Mutating an antibody Fv against a DUF1905 domain-containing protein

Our target was a DUF1905 domain-containing protein from Actinomycetes: MPFHATLVRRPGPGGWVFAPVPGSHAPEVAGPFGRVPVTATVDGHTWATSVWRDREAGWLLPVPARVRRGKDDGDTVIAEVAVDPGRL

Our starting Fv, numbered sequentially along each chain, was: VH: QVQLVQSGAEVKKPGASVKVSCKASGYTFTSYFIHWVRQAPGQGLEWMGRINAKYGTTKYAPRLQDRVTMTRDTSTSTVYMELSSLRSEDTAVYYCARLNVVTATGFDVWGQGTTVTVSS VL: DVVMTQSPLSLPVTLGQPASISCKSSQSLSPGGYPDFLNWFQQRPGQSPRRLIYKTSERDSGVPDRFSGSGSGTDFTLKISRVEAEDVGVYYCMQSLQSPYTFGQGTRLEIK

This is the structural model for those sequences.
């Protein structure tokens, strides 16, 4: 199920850009260290990655520069995540 | 209740700068971007840019990026938009509007507008 | 920049009759196949813009159900099934796909 997300560049090492994942589209249970492997699609580009549970910000999908194709902090994407049971 | 309240009208001469404030209340300020949109007399709407209320990161419309600066103060839940080197073409009503970071839906709440008049 | 073109620019309507406003974009607003980056605003005389429709077809809270939005790709429509006197004002479409966000020129709705 796709969802809209506004990309956010978070402070910290590397200056990663994340798409917040709504609870209704997030994994029901967290894996070890708050991580769940997923197949993600952003604006039609699909790749293997993980979503991460942050205690303050909720579930976060890191979106690499090669995927976001010039989109950055404040831009909206359409995203989809599917748990990848082969990588659990 | 959710609202954005802007500072009062300004009259400026060409070459000056103006700084308009937009104070948020009734919601979690740092969960939103604040966008600025202006409307010249009898004209349509022009997007000027946005600021992330939590981190202070900005994006400006290319036509304005060398003259506009946006800042915020999280302790007062206020965003500021400053436009420098004013010209008569900058005469407009300036609006702030919010956009929710998580839901990616926005412009549901607008400020009341601030009239800026640039005249000799 | 994405150019948004509205038609008509002036729309005189008889009370109780339907009205329709077209908005066309210079490029598709449907990445991944979802037509979700088109928004409609109403601006009554002397007021700030008010959001009517977001995500092409979602009515904002408090917007009467006589307002509806539809469309995809580059072609979008706002319809008012029965125009009332309070509907007088200017209507703008806006794309929120990519910066800079851009608006149509506006459609002035007035009662004949």
């Amino acid at each position: 199920m796709p969802f809209h997300a506004t990309l956010v560049r978070r402070p910290g090492p590397g200056g990663w850009v994340f798409a917040p994942v709504p609870g209704s589209h997030a994994p029901e249970v967290a894996g070890p260290f708050g991580r769940v492997p997923v197949t993600a699609t952003v604006d039609g580009h699909t790749w293997a990655t993980s979503v991460w549970r942050d205690r303050e910000a909720g579930w976060l999908l890191p979106v690499p520069a090669r995927v976001r194709r010039g989109k950055d902090d404040g831009d909206t994407v359409i995203a989809e995540v599917a748990v990848d049971p082969g990588r659990l | 209740q959710v609202q954005l309240v802007q500072s009062g009208a300004e009259v400026k001469k060409p070459g000056a700068s103006v700084k308009v404030s937009c104070k948020a209340s009734g919601y979690t300020f740092t969960s939103y971007f604040i966008h600025w949109v202006r409307q010249a007399p009898g004209q349509g709407l022009e997007w000027m840019g946005r600021i992330n209320a939590k981190y202070g990161t900005t994006k400006y419309a290319p036509r304005l990026q060398d003259r506009v600066t946006m800042t915020r103060d999280t302790s007062t839940s206020t965003v500021y938009m400053e436009l420098s080197s004013l010209r008569s073409e900058d005469t407009a009503v300036y609006y702030c509007a919010r956009l929710n970071v998580v839901t990616a839906t926005g412009f549901d709440v607008w400020g009341q507008g601030t009239t800026v008049t640039v005249s000799s | 920049d994405v150019v948004m073109t509205q038609s008509p620019l002036s729309l005189p309507v008889t009370l109780g009759q339907p009205a329709s406003i077209s908005c066309k974009s210079s490029q598709s607003l449907s990445p991944g196949g979802y037509p979700d980056f088109l928004n409609w605003f109403q601006q009554r005389p002397g007021q700030s813009p008010r959001r009517l429709i977001y995500k092409t077809s979602e009515r904002d809270s408090g917007v009467p159900d006589r307002f509806s939005g539809s469309g995809s790709g580059t072609d979008f429509t706002l319809k008012i099934s029965r125009v009332e006197a309070e509907d007088v004002g200017v209507y703008y479409c806006m794309q929120s796909l990519q910066s800079p966000y851009t608006f149509g020129q506006g459609t002035r709705l007035e009662i004949k």

Every structure and outcome here was predicted by a model, and none was checked by experiment.

The first candidate carried VH V101->M, in CDR-H3, where the valine's backbone hydrogen-bonded to T6 on a target strand. This variant was predicted to bind less avidly than the starting design, which remained our reference. The model could not place it reliably; perhaps a long methionine supported the backbone pairing less well than a beta-branched valine.

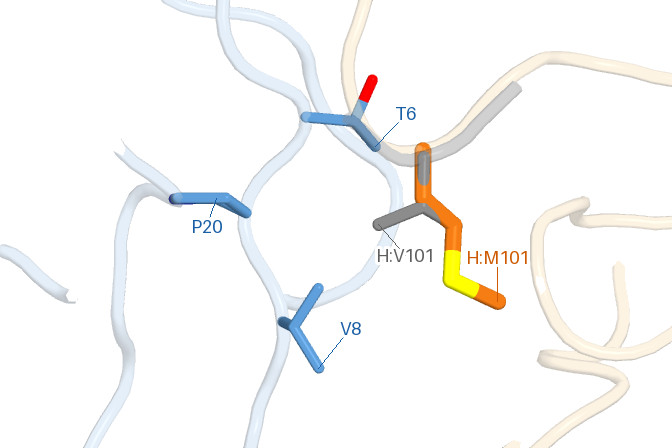
VH V101->M near target T6, V8 and P20, with the old side chain gray, the new one orange and target residues blue. These views use one predicted model apiece and draw its polar contacts as dashes; only those that persist from model to model count as bonds in the text.

Next came VL P31->V, in CDR-L1, where proline only grazed target D43. The variant's predicted affinity increased, and it became the reference. Valine rested against D43, possibly because removing the proline ring let the loop settle closer.

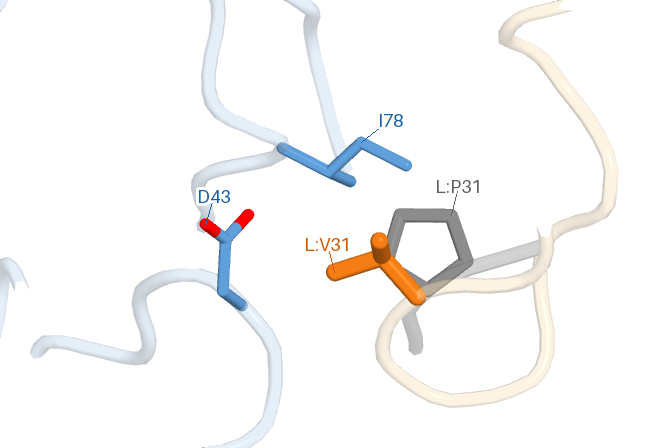
VL P31->V near target D43 and I78.

The third candidate combined VH V101->M, at the residue bonded to target T6, with VL Y101->F in CDR-L3, where tyrosine brushed target G74 and T76. Together they made predicted binding much weaker. No dependable structure emerged, and this pair alone could not tell us each mutation's share.

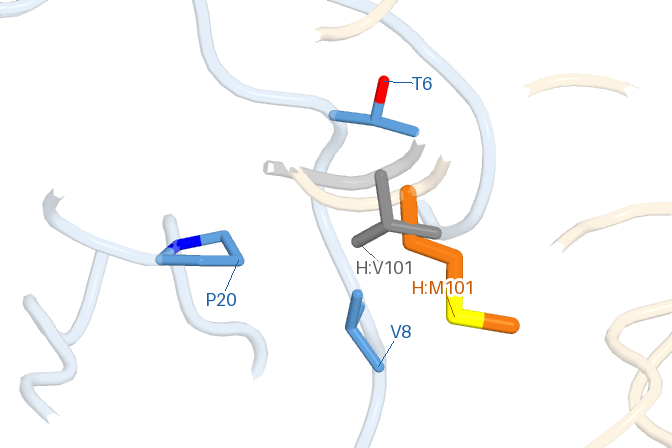
VH V101->M beside target T6, V8 and P20.

VH K54->N, in CDR-H2, replaced a lysine salt-bridged to target E56, while VL Y101->L replaced the tyrosine skimming target G74 and T76. The computed effect on binding was strongly detrimental. The binding geometry was uncertain, though losing the charge pair may have contributed.

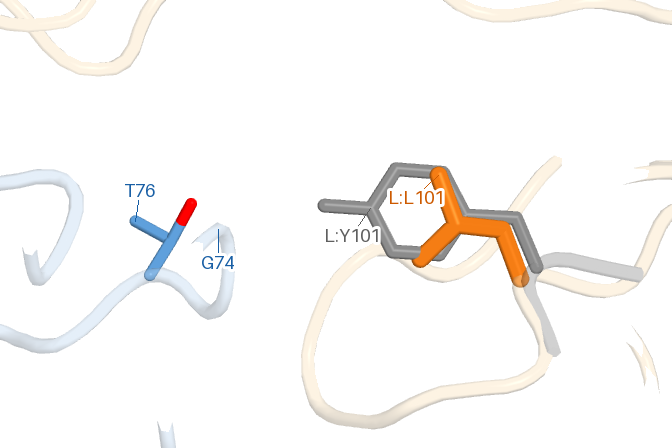
VL Y101->L near target G74 and T76.

Then came VH T57->L with VL G32->R. The CDR-H2 threonine hydrogen-bonded to target D73, and the CDR-L1 glycine had no lasting contact. This variant was expected to bind far less avidly than the reference. Its placement was unresolved, but leucine lacks a hydroxyl to offer D73, which was one plausible cost.

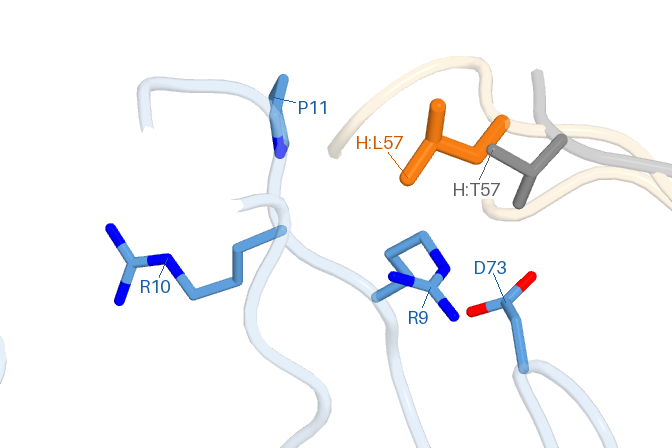
VH T57->L near target R9, R10, P11 and D73.

The sixth candidate repeated VH V101->M alone, altering the partner of target T6 with VL V31 now in place. Predicted affinity decreased sharply, again without a trustworthy structure. So methionine by itself could have accounted for the third candidate's loss.

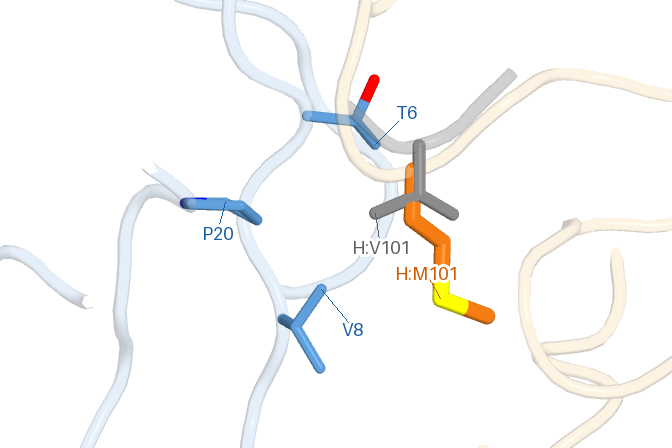
VH V101->M with target T6, V8 and P20.

VH A104->V changed a CDR-H3 alanine nestled against target H4, A5 and T76, and VL Y101->K changed the tyrosine at the edge of target G74 and T76. The pair made modelled binding much weaker. With no reliable complex to inspect, we could only suspect crowding by valine, a poorly accommodated lysine charge, or both.

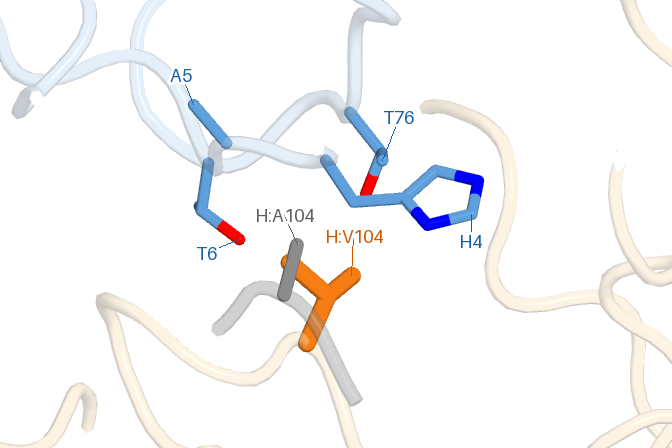
VH A104->V near target H4, A5, T6 and T76.

The eighth candidate joined VH G106->V in CDR-H3 to VL P35->N in CDR-L1. Neither original residue touched the target consistently. The predicted effect on binding was strongly favorable, and both mutations entered the reference. The new residues made no steady contact either, yet the VH N100 backbone gained a hydrogen bond to target T6, VH V101 met target V8, and VH V102 met target P20. That suggested an indirect change in loop shape, which we could not assign to either mutation.

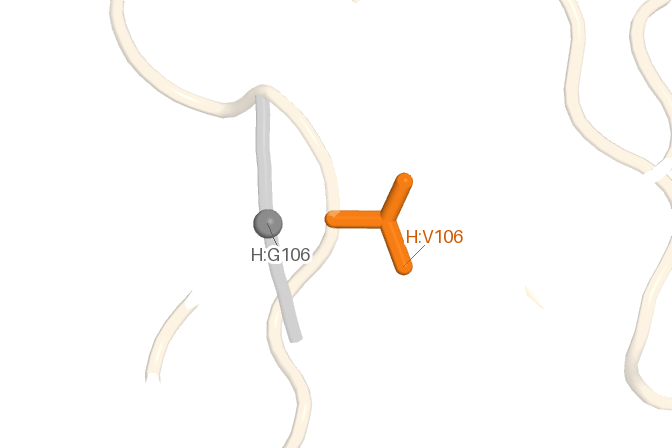
VH G106->V, with no target residue close enough to show.

VH N100->V then changed the residue whose backbone had just bonded to target T6. The variant was predicted to bind far less avidly than the reference. Valine only grazed T6, and although VH V101 now leaned on T6, the contacts with target V8 and P20 gained in the previous step vanished. Asparagine probably helped to hold CDR-H3 in shape.

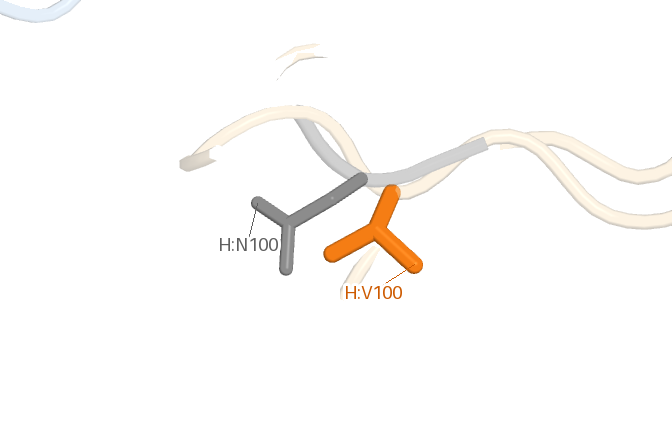
VH N100->V, with no target residue near enough to draw.

The tenth candidate paired VH T57->A, at the hydrogen bond to target D73, with VL V31->P, at the contact with target D43. Computed affinity decreased greatly, and the model settled on no clear arrangement. Both mutations may have cost something, since alanine lacks the hydroxyl and proline had already fared worse than valine here.

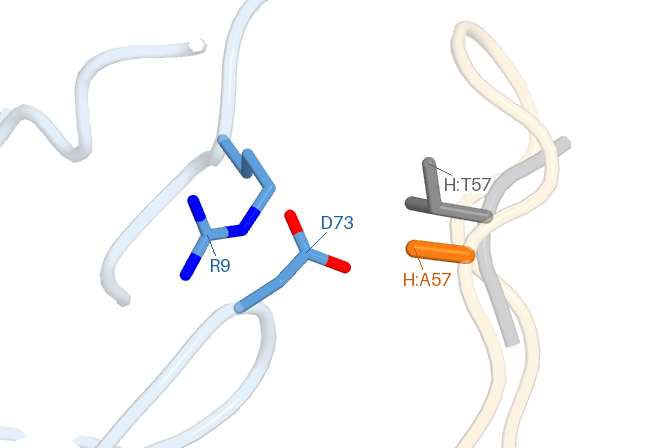
VH T57->A near target R9 and D73.

In CDR-L3, VL Q98->R came with VL Y101->W. The glutamine had no regular target partner, and the tyrosine lightly touched target G74 and T76. These mutations made predicted binding stronger, and both were carried forward. Arginine found no steady partner and tryptophan touched the same residues just as lightly, so the contacts did not explain the gain.

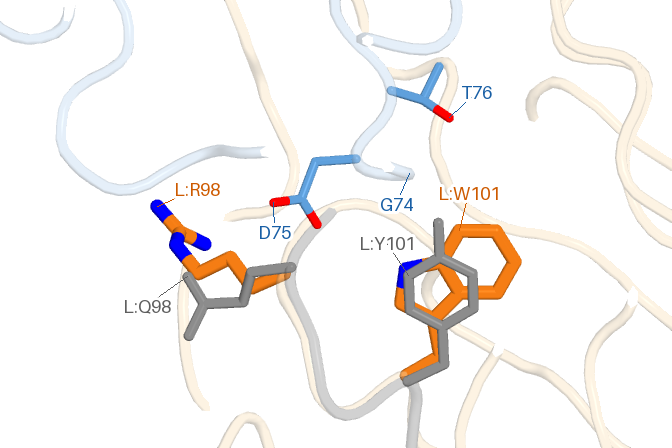
VL Y101->W and VL Q98->R near target G74, D75 and T76.

VH V101->M returned, now replacing a valine that both bonded to target T6 and lay against target V8. The modelled effect on binding was strongly detrimental. Methionine kept the backbone-to-backbone bond and the V8 contact but lost the other hydrogen bond to T6, while VH N52 gained one to target D73. The longer side chain probably nudged the loop out of its best fit.

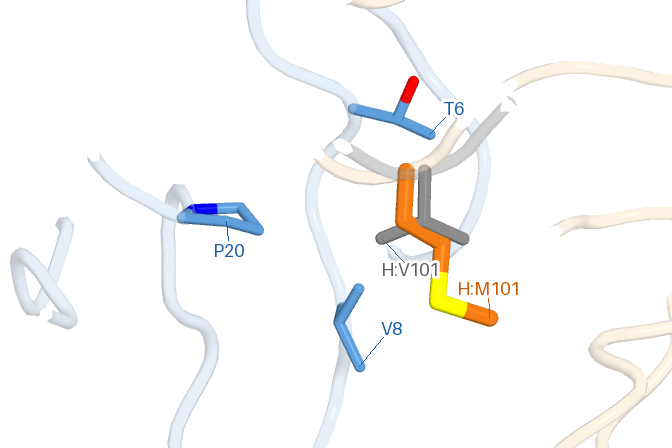
VH V101->M alongside target T6, V8 and P20.

The next candidate carried VH R50->L and VL G32->T. The CDR-H2 arginine gripped a target loop, bonding to the D73 backbone, lying against G74 and forming a salt bridge with D75; the glycine brushed target G44. This variant was expected to bind far less avidly than the reference. No reliable structure resulted, but stripping a positive charge from beside that acidic loop seemed the likelier cause.

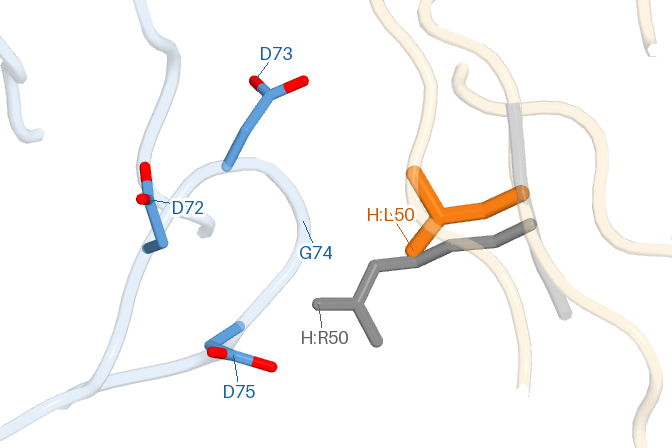
VH R50->L near target D72, D73, G74 and D75.

VH L99->N replaced a CDR-H3 leucine resting on target T6, and VL G32->F replaced the glycine skimming target G44. Predicted affinity decreased steeply. Phenylalanine did press against G44, but asparagine only brushed target T6 and G74, VH V102 lost target P20, and VH A104 lost target A5 and T76. Either mutation might have unseated CDR-H3.

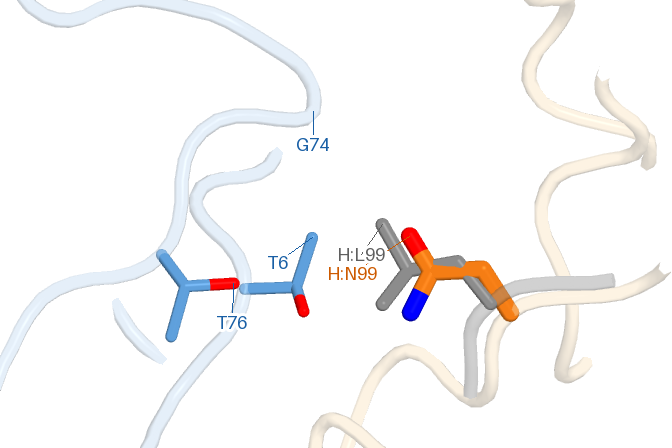
VH L99->N near target T6, G74 and T76.

VL V31->R changed the valine against target D43, while VL S96->L changed a CDR-L3 serine just reaching target T76. Together they made computed binding much weaker. Arginine formed a salt bridge with D43 but sat near the positive target K71, and leucine still hardly reached T76. Contacts also disappeared between VH V102 and target P20, VH A104 and target T76, and VL F37 and target H4. Repulsion or added bulk may have outweighed the new bridge.

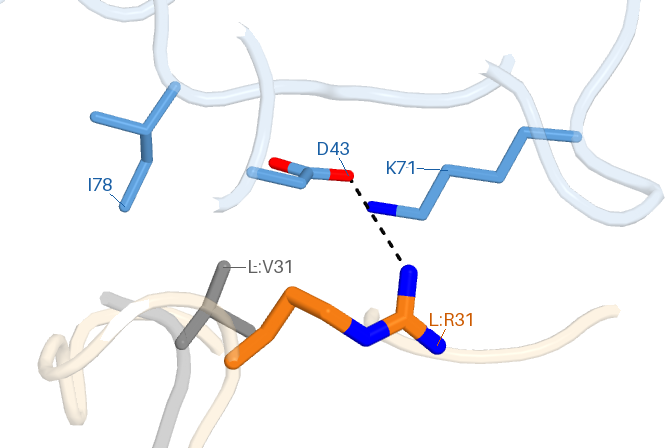
VL V31->R near target D43, K71 and I78.

VL S99->D altered a CDR-L3 serine hydrogen-bonded to target D75. The predicted effect on binding was detrimental. The bond gave way to neighboring negative charges, which presumably repelled each other.

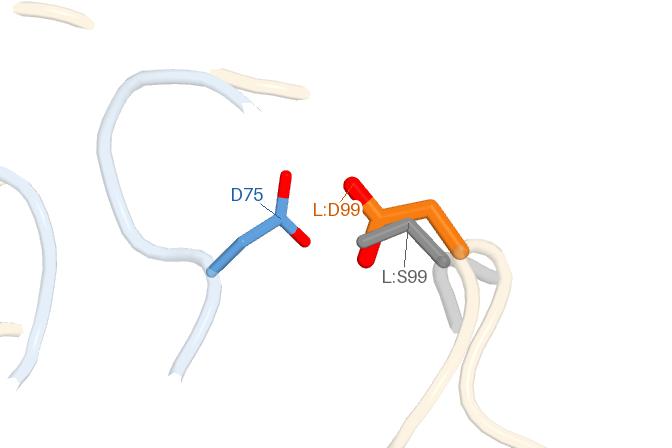
VL S99->D near target D75.

VL S96->T revisited the serine that grazed target T76. This variant was predicted to bind more avidly than the reference, and replaced it. The threonine's backbone hydrogen-bonded to T76, VL W101 settled onto the same residue, and VH R50 bonded to the target G74 backbone, although VL F37 lost target H4. A small branched side chain may have adjusted how CDR-L3 sat.

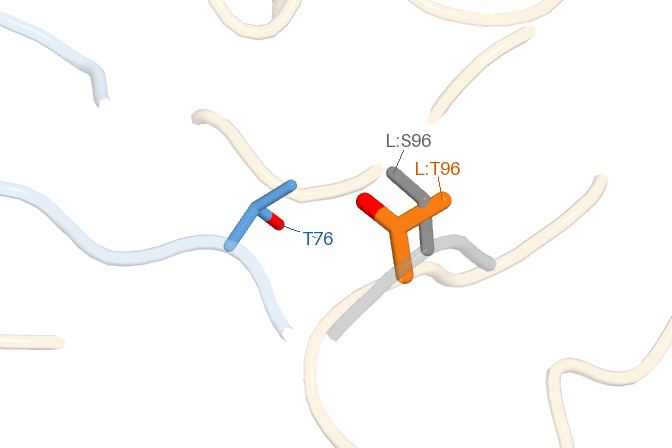
VL S96->T near target T76.

VL V31->I lengthened the side chain lying against target D43. Predicted affinity was roughly maintained, and the reference kept its valine. Isoleucine made the same contact, so its extra carbon apparently added little.

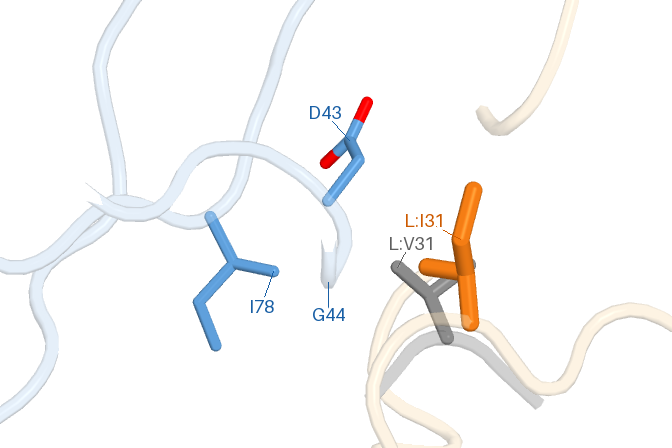
VL V31->I near target D43, G44 and I78.

The best design therefore carried VH G106->V together with VL P31->V, P35->N, S96->T, Q98->R and Y101->W. Its interface was modelled with confidence, and it was predicted to bind far more strongly than the start. Its sequence was: VH: QVQLVQSGAEVKKPGASVKVSCKASGYTFTSYFIHWVRQAPGQGLEWMGRINAKYGTTKYAPRLQDRVTMTRDTSTSTVYMELSSLRSEDTAVYYCARLNVVTATVFDVWGQGTTVTVSS VL: DVVMTQSPLSLPVTLGQPASISCKSSQSLSVGGYNDFLNWFQQRPGQSPRRLIYKTSERDSGVPDRFSGSGSGTDFTLKISRVEAEDVGVYYCMQTLRSPWTFGQGTRLEIK

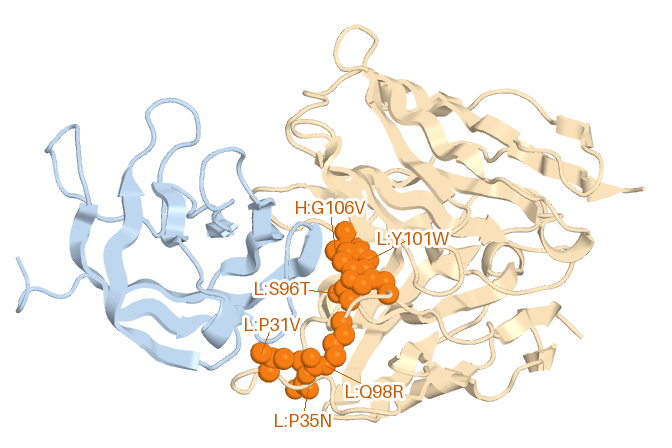
The whole final complex, with the target pale blue, the binder pale orange and side chains that differ from the start as orange spheres.

So what did this target want? Along its strand from H4 to V8, the predictions favored backbone hydrogen bonds from CDR-H3 to target T6, with asparagine at VH 100 and compact valine at VH 101. Leucine at VH 99 and alanine at VH 104 supplied close packing, though these were changed only in paired mutations. At the target's acidic loop, D73 to D75, the favored design offered a positive VH R50 and hydroxyls at VH T57 and VL S99, while VH K54 paired with target E56. The aromatic VH F33, VH Y55, VL Y34 and VL F37 added packing but were never varied.

The predictions also favored valine or isoleucine at VL 31, threonine at VL 96, and, as pairs, VH V106 with VL N35 and VL R98 with VL W101. They argued against methionine at VH 101, valine at VH 100, proline at VL 31, a negative charge facing target D75 and, less directly, removing the polar partners of that acidic loop.